The target is a DUF4406 domain-containing protein, and the binder is a nanobody directed at a site made of helices, a strand and the loop that follows it.

Target sequence: MSKTIFISQPMGGLSDEQVLQERTAAISKAKALLGEDVAPLETFFDDFGPAAKPLDYLARSIEFLAKADVAIFAPGWKNARGCRIEHQCAEDYGIPVMEV

Starting nanobody: EVQLVESGGGLVKPGGSLRLSCAASGFRFGLRRMAWFRQAPGKEREFVSAITVYLITFYADSVKGRFTISRDNAKNSLYLQMNSLRAEDTAVYYCARGSSGPTLLGASYFDYWGQGTLVTVSS

Co-folded model of the target and the binder:
């Protein structure tokens, strides 16, 4: 059985390709540290309408965080508001945290 | 708007090969799980293969080892290489786009579908 992982990652200023490259690196590090296969959640929310607010994205992100066995925080997460909030949620609600 | 257009279907003899393509537009292709399903006459639509945004692949047992799914994000294209075709592979093949979130493979977790391309495997 593989562990379901949630990836929290700064995305500002990055192309889709760069975001995926950095996420793939974080997944590889998480797999190595956990010593087992991982099932990463696909948390790219591109189906919100034009009226959506940043908090709508975060709310959906937290919904998926709740499904994770481990929350993985990529380099630079401390500089991104959404990542910091996700980190606090994981700690306060008892989802294991791994900073890579 | 979202469009998924399949191509590459046709008539082929058992043991032959075909390569299906799905041209995608109207969404960020590289950020969505993609899949192939098929529907034979008189049967329900069934899962064939999927590929995640992380390039993790899944196959129905009936096609494992014979079919290969791939994607080219630069061309917004999904592919299905079908080798060692059998009569039971005869079906309309559909390209499908996955909903956001968990990697789940049931048809209800796919939110957009192409029109299909017919594959006929016959002597």
């Amino acid at each position: 059985m593989s562990k379901t992982i949630f990836i929290s990652q700064p995305m500002g200023g990055l192309s889709d390709e760069q975001v995926l490259q950095e996420r793939t690196a974080a997944i590889s590090k998480a797999k190595a540290l956990l010593g087992e296969d991982v099932a990463p959640l696909e948390t790219f929310f591109d189906d919100f309408g034009p009226a959506a607010k940043p908090l709508d994205y975060l709310a959906r992100s937290i919904e998926f965080l709740a499904k994770a066995d481990v929350a993985i925080f990529a380099p630079g997460w401390k500089n991104a508001r959404g990542c910091r909030i996700e980190h606090q949620c994981a700690e306060d609600y008892g989802i294991p945290v791994m900073e890579v | 708007e979202v469009q998924l257009v399949e191509s590459g279907g046709g008539l082929v003899k058992p043991g032959g090969s075909l390569r299906l393509s799905c041209a995608a537009s109207g969404f960020r292709f590289g950020l969505r799980r993609m899949a192939w399903f098929r529907q034979a006459p008189g049967k329900e639509r069934e899962f064939v293969s999927a590929i995640t945004v992380y390039l993790i692949t899944f196959y129905a047992d009936s096609v494992k080892g014979r079919f290969t799914i791939s994607r080219d994000n630069a061309k917004n294209s999904l592919y299905l290489q079908m080798n060692s075709l059998r009569a039971e592979d005869t079906a309309v093949y559909y390209c499908a786009r996955g909903s956001s979130g968990p990697t789940l493979l049931g048809a209800s977790y796919f939110d957009y579908w192409g029109q299909g391309t017919l594959v006929t495997v016959s002597s």

Residues are numbered sequentially along each chain, not by an antibody scheme. The target's helices contribute Asp16, Leu20, Arg23, Ile27, Phe64 and Lys67 to the site. Its strand supplies Val38, Ala39 and Pro40, and its loop adds Leu41, Glu42, Phe44, Phe45 and Asp46.

All structures and outcomes here are computed predictions, with no experiment behind them. Each mutant is compared with the parent sequence, meaning the best design up to that point.

What happens when Y54D puts a small acid in place of an aromatic ring in CDR2? The mutant is a far better predicted binder. Tyr54 lies against the target's Arg23, Ile27, Pro40, Glu42 and Phe44 and hydrogen-bonds to the Leu41 backbone. Asp54 still meets Arg23, Ile27 and Pro40, and adds a salt bridge to Arg23. That pairing seems to outweigh both the lost contacts and the nearby negative charge of Glu42. Y54D is carried forward.

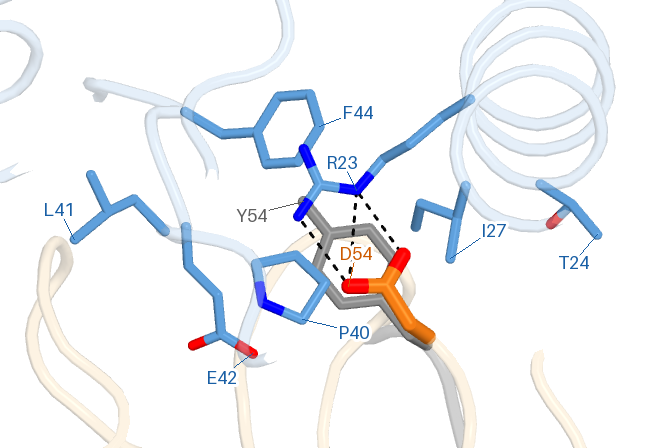
Y54D, with the old side chain in gray, the new one in orange, and target residues including Arg23, Ile27, Pro40 and Glu42 in blue. Throughout, dashed lines are the polar contacts of just the one model drawn; a bond that most other predictions lack is treated as absent in the text.

How does the same loop respond to I56P? The modelled interface deteriorates sharply. Ile56 rests on the target's Pro40, whereas proline finds no lasting partner and may also constrain the loop. A new salt bridge from the binder's Arg97 to the target's Asp46 does not compensate, nor does the separation of binder Asp54 from target Glu42.

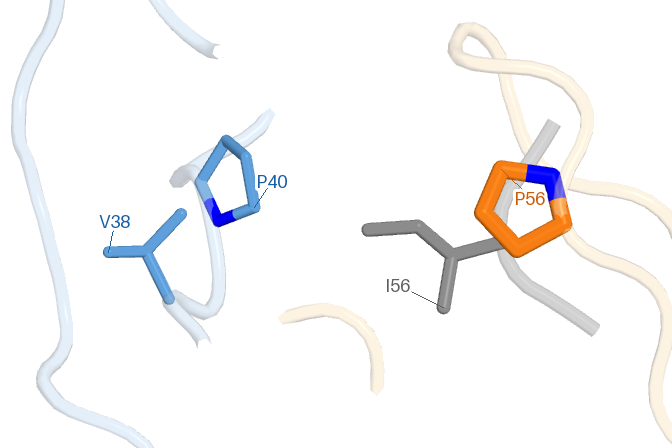
I56P beside the target's Val38 and Pro40.

And with threonine there, as I56T? The predicted effect is again strongly negative. Thr56 leaves the target's Pro40 and only grazes its Lys31. Among other shifts, the backbone hydrogen bond to target Glu42 passes from the binder's Val53 to its Arg33. Both replacements lose Pro40, suggesting that this nonpolar contact helps seat CDR2.

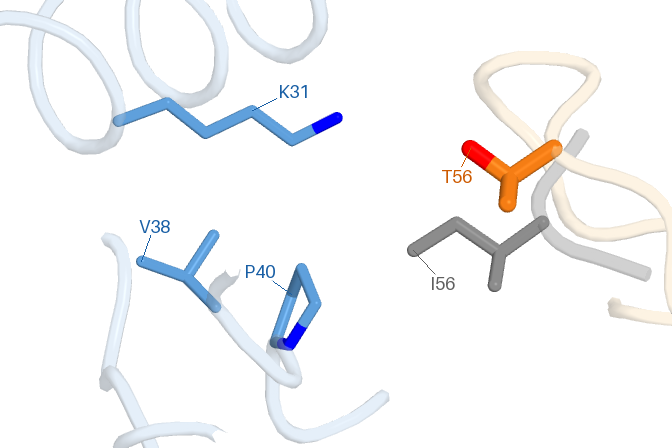
I56T with target residues Lys31, Val38 and Pro40.

What does the opposite exchange, T103I, do in CDR3? The modelled interface improves. Thr103 sits against the target's Glu42, while Ile103 only brushes Pro40 and Glu42, and the binder's Asp54 is no longer close to that acid. A nonpolar side chain may suit this spot, although such faint contacts do not settle the reason. T103I joins the parent sequence.

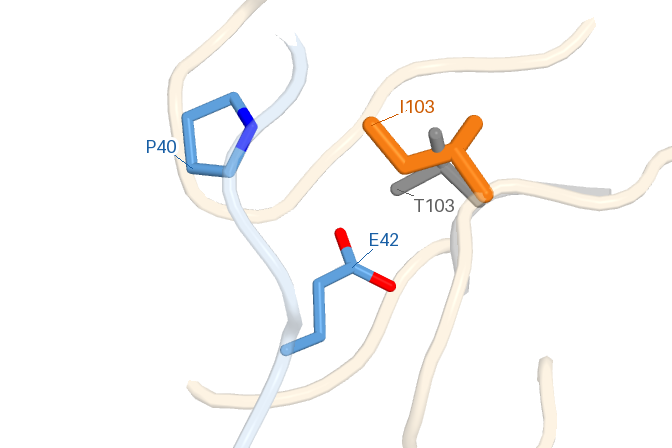
T103I near the target's Pro40 and Glu42.

What follows when S100G removes a small CDR3 side chain? The mutant underperforms in silico. In the parent sequence, Ser100 hydrogen-bonds to the backbone of the target's Phe44 and nestles against Phe45 and Phe64. Glycine has only a passing contact with target Glu42, so even a side chain as small as serine appears to do useful work.

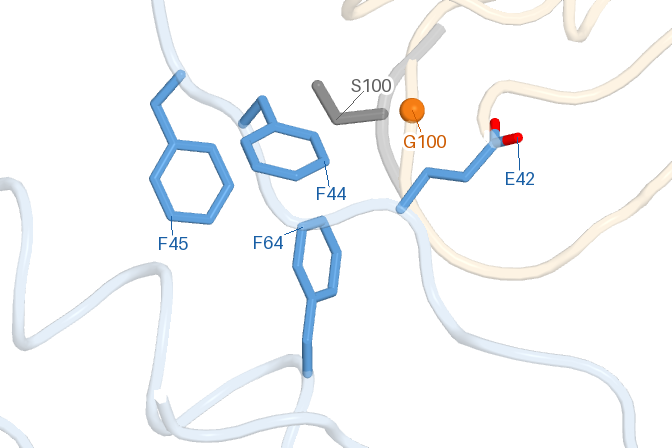
S100G among target residues Glu42, Phe44, Phe45 and Phe64.

How does R28K, which trades one positive residue for another in CDR1, compare? It is computed to be unfavorable. Lys28 keeps the salt bridge that Arg28 makes with the target's Asp16, and the binder's Val53 gains contact with target Phe44. The contacts do not explain the decline, though arginine's broad, flat charged group may pair better with the acid.

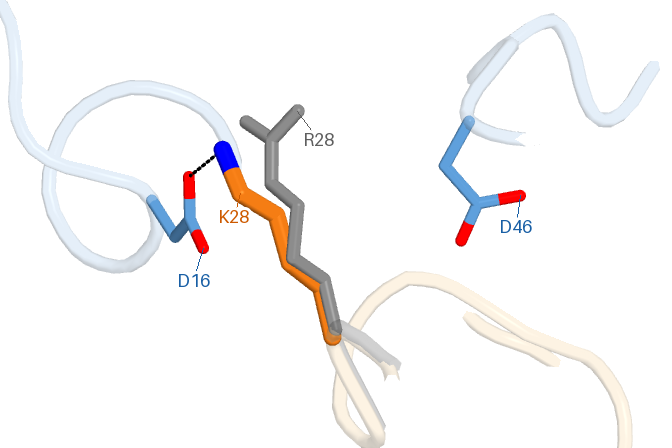
R28K with the target's Asp16 and Asp46.

What about a neutral amide at that position, R28N? This mutant is also a poorer predicted binder. The salt bridge disappears, leaving Asn28 in glancing contact with the target's Asp16 and Asp46. Since lysine falls short too, the preference seems to involve arginine's shape or reach, beyond charge alone.

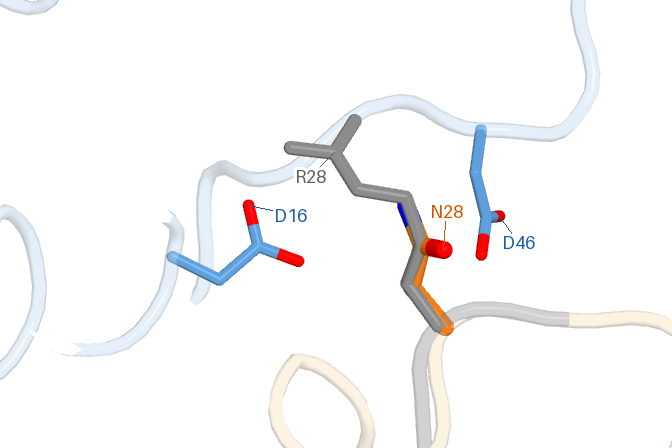
R28N with the target's Asp16 and Asp46.

Back in CDR2, what comes of making position 54 nonpolar with D54V? The modelled interface deteriorates greatly. Valine leans on the target's Thr24 and Ile27 but gives up aspartate's contact and salt bridge with Arg23. Tyrosine and valine both trail aspartate by a wide margin, which points to charge pairing as the main job of this position.

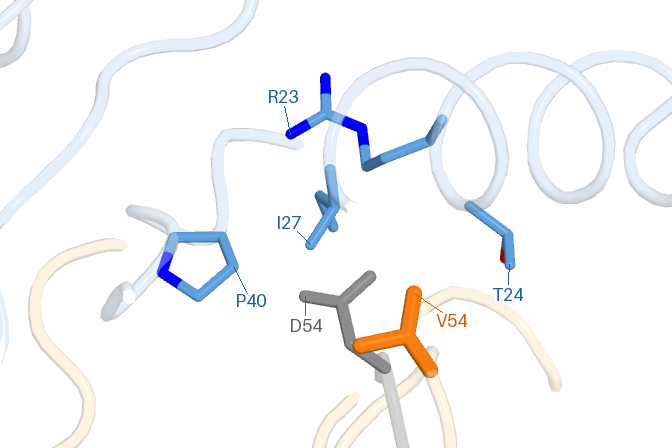
D54V alongside target residues Arg23, Thr24, Ile27 and Pro40.

How does T52N, a swap between polar residues, fare? It is computed to be highly unfavorable. Either side chain only skims the target's Glu42, but the neighbors change. The binder's Val53 loses its packing and backbone hydrogen bond with Glu42, and its Asp54 no longer presses against target Arg23. Thr52 probably supports the loop's shape, a role that direct contacts would miss.

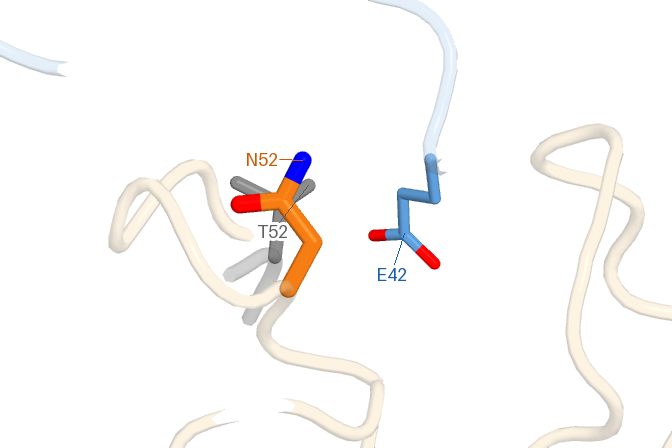
T52N next to the target's Glu42.

What if G101K gives the CDR3 glycine a long, charged side chain? The mutant is a much poorer predicted binder. Gly101 makes a backbone-to-backbone hydrogen bond with the target's Glu42, while Lys101 lacks it and scarcely reaches Phe64. On either side, binder Ser100 comes away from target Phe45, and binder Pro102 from target Leu41.

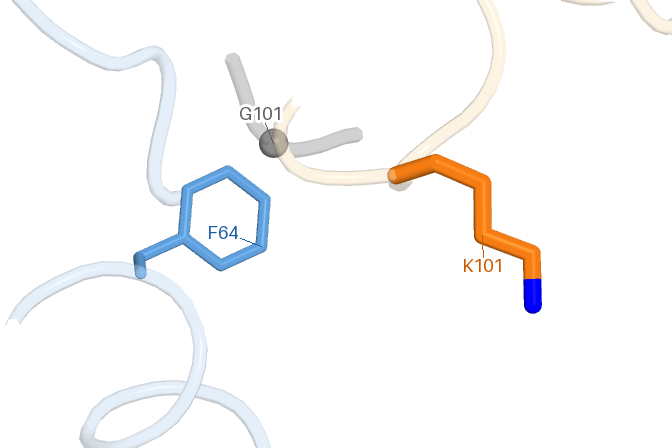
G101K near the target's Phe64, with the old binder laid onto the new pose.

Does the shorter, neutral G101N behave differently? It too underperforms badly in silico. Asn101 lightly meets the target's Phe64 and Lys67, and the same hydrogen bond and flanking contacts are lost. When unlike side chains cause the same damage, the likely explanation is that the loop needs glycine's small size or backbone freedom.

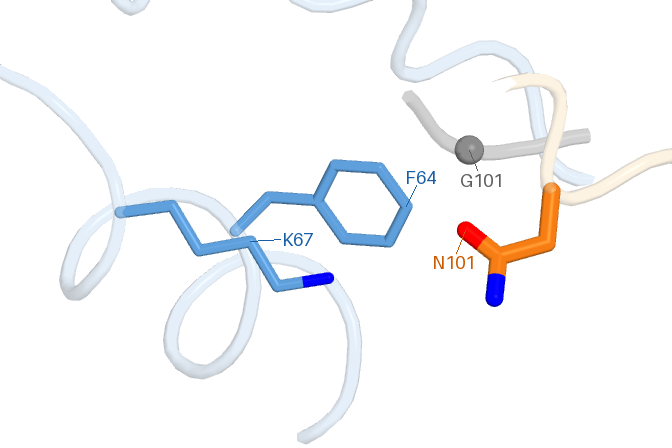
G101N near the target's Phe64 and Lys67, with the old binder laid onto the new pose.

What does lysine do in place of another CDR1 arginine, in R32K? The predicted effect is positive. Lys32 preserves the salt bridge to the target's Asp46 and adds a hydrogen bond to the Phe44 backbone. The binder's Arg97, Val53 and Ile103 also pick up the target's Asp46, Phe44 and Ala39, respectively. Lysine's compact tip may let the surfaces settle together, and R32K enters the parent sequence.

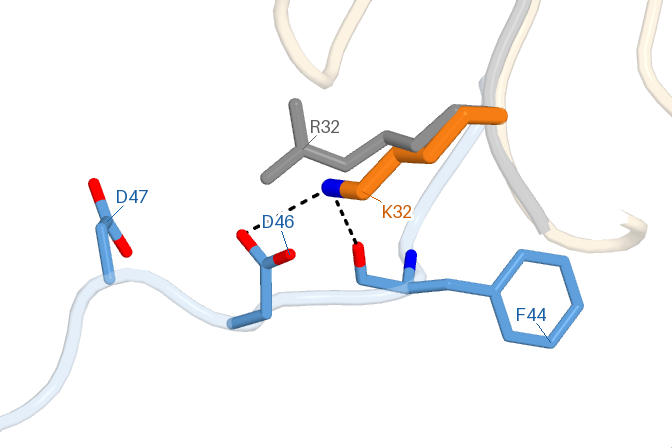
R32K with target residues Phe44, Asp46 and Asp47.

How does an aromatic residue near the start of CDR3, R97Y, affect the design? The modelled interface deteriorates markedly. Tyr97 offers the target's Asp46 a hydrogen bond in place of a salt bridge. Binder Lys32 also loses its bond to the target's Phe44 backbone, and binder Ile103 slips off target Ala39. A neutral donor seems an inadequate substitute for the charge.

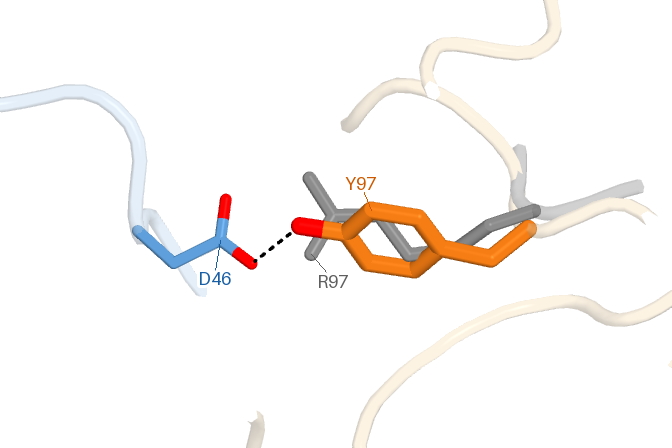
R97Y beside the target's Asp46.

What happens when V53N brings a polar side chain into CDR2? The predicted effect is strongly negative. Val53 contacts the target's Glu42 and Phe44 and bonds to Glu42 through its backbone. Asn53 lies against the target's Leu20 and Phe44 and lets go of Glu42, while binder Pro102 loses target Phe64. An amide is probably ill suited to these oily neighbors.

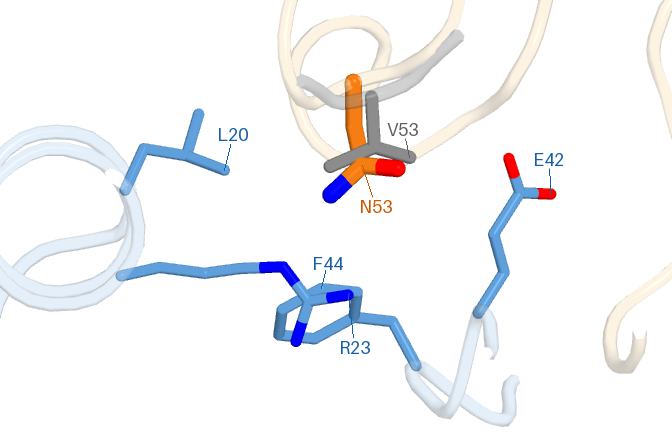
V53N among target residues Leu20, Arg23, Glu42 and Phe44.

What is the result of shortening a nonpolar CDR1 side chain with L31V? The mutant is a poorer predicted binder. Valine touches the same target residues as leucine, namely Asp16, Leu20 and Phe44, so the contacts offer no clear cause. Leucine may simply fill the space more fully.

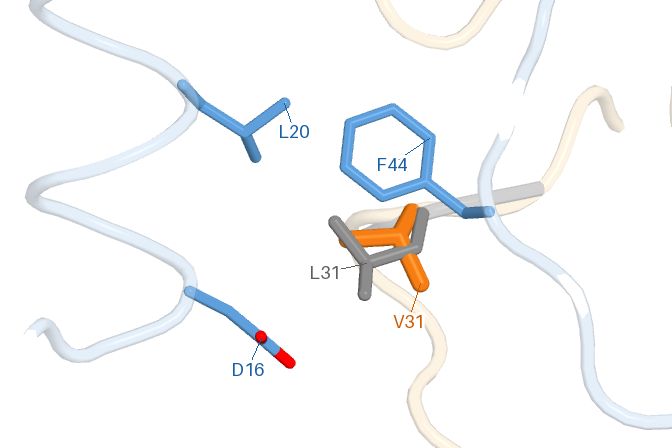
L31V with the target's Asp16, Leu20 and Phe44.

How does CDR3 take to a large, positive residue through S100R? The mutation is computed to be very unfavorable. Ser100 bonds to the target's Phe44 backbone and sits against Phe45, but the mutant cannot be placed reliably on the target, so its contacts are unknown. Arginine may be too bulky here, just as glycine seems to offer too little.

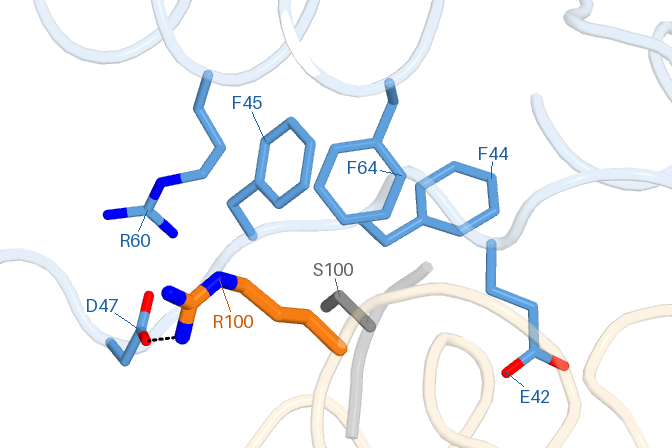
S100R with target residues including Phe44, Phe45, Arg60 and Phe64.

What changes when I103L moves the branch point of a side chain? Predicted binding is about the same. Leucine keeps isoleucine's contact with the target's Ala39 and also reaches Glu42. Meanwhile, binder Asp54 comes near that acid and binder Val53 loses target Phe44. Either nonpolar shape appears acceptable, and the parent sequence retains Ile103.

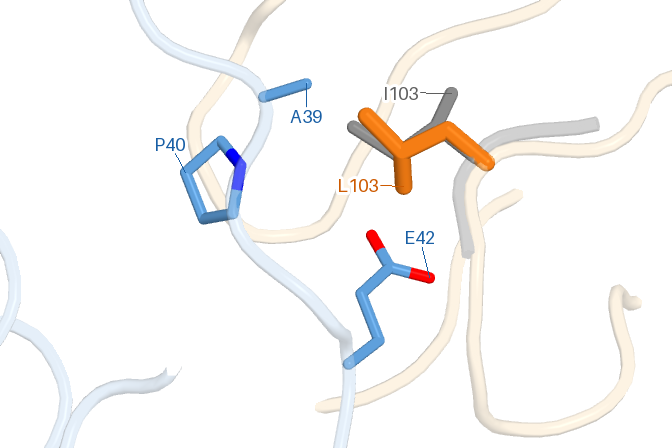
I103L near target residues Ala39, Pro40 and Glu42.

What does a short, polar residue do at position 97, as R97T? The mutant underperforms by a wide margin in silico. The salt bridge to the target's Asp46 is gone, and Thr97 holds no consistent contact. As with tyrosine, binder Lys32 loses its bond to target Phe44 and binder Ile103 leaves target Ala39, suggesting that Arg97 helps organize the wider interface.

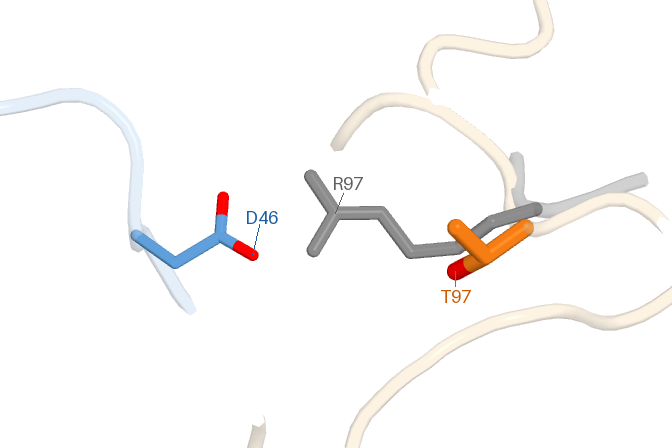
R97T beside the target's Asp46.

The best design of the series carries Y54D, T103I and R32K. It is a far better predicted binder than the starting nanobody, and its interface is modelled with confidence.

Final sequence: EVQLVESGGGLVKPGGSLRLSCAASGFRFGLKRMAWFRQAPGKEREFVSAITVDLITFYADSVKGRFTISRDNAKNSLYLQMNSLRAEDTAVYYCARGSSGPILLGASYFDYWGQGTLVTVSS

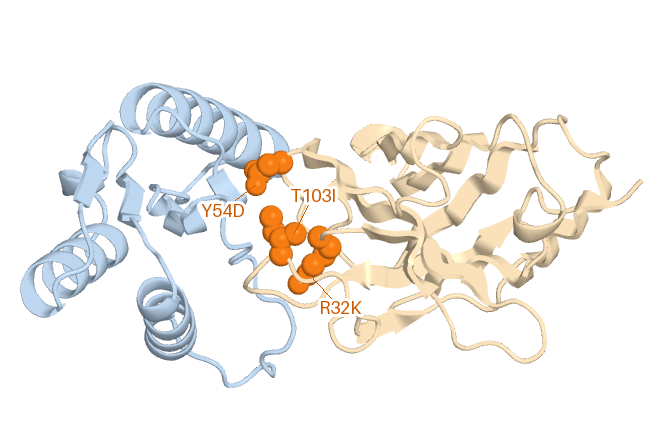
The whole final complex, with the target in pale blue, the binder in pale orange, and the side chains changed by R32K, Y54D and T103I as orange spheres.

For this target, the predictions favor a binder that matches the site's charges. The binder's Asp54 pairs with the target's Arg23, while its Arg28 and Arg33 meet the target's Asp16 and Glu42, respectively. Its Lys32 and Arg97 share the target's Asp46. The choice of positive residue is local, with arginine preferred to lysine at binder position 28 and the reverse at 32.

The predictions also favor a close fit along the target's strand and loop. In CDR3, this means a small hydrogen-bonding serine at 100 and glycine at 101, which engage the backbone of the target's Phe44 and Glu42. Nonpolar binder residues complete the fit: Leu31 and Val53 by target Phe44, Ile56 on target Pro40, Pro102 against target Leu41 and Phe64, and isoleucine or leucine at 103 by target Ala39. The roles of binder Arg33 and Pro102 rest on contacts alone, since neither is varied.

The changes to avoid, as modelled, are neutral replacements at binder positions 28, 54 and 97, polar ones at 53 and 56, proline at 56, a shorter side chain at 31, glycine at 100, and added bulk at 100 or 101. The binder's Thr52 is also best kept, because it appears to hold its CDR2 neighbors in place while hardly meeting the target itself.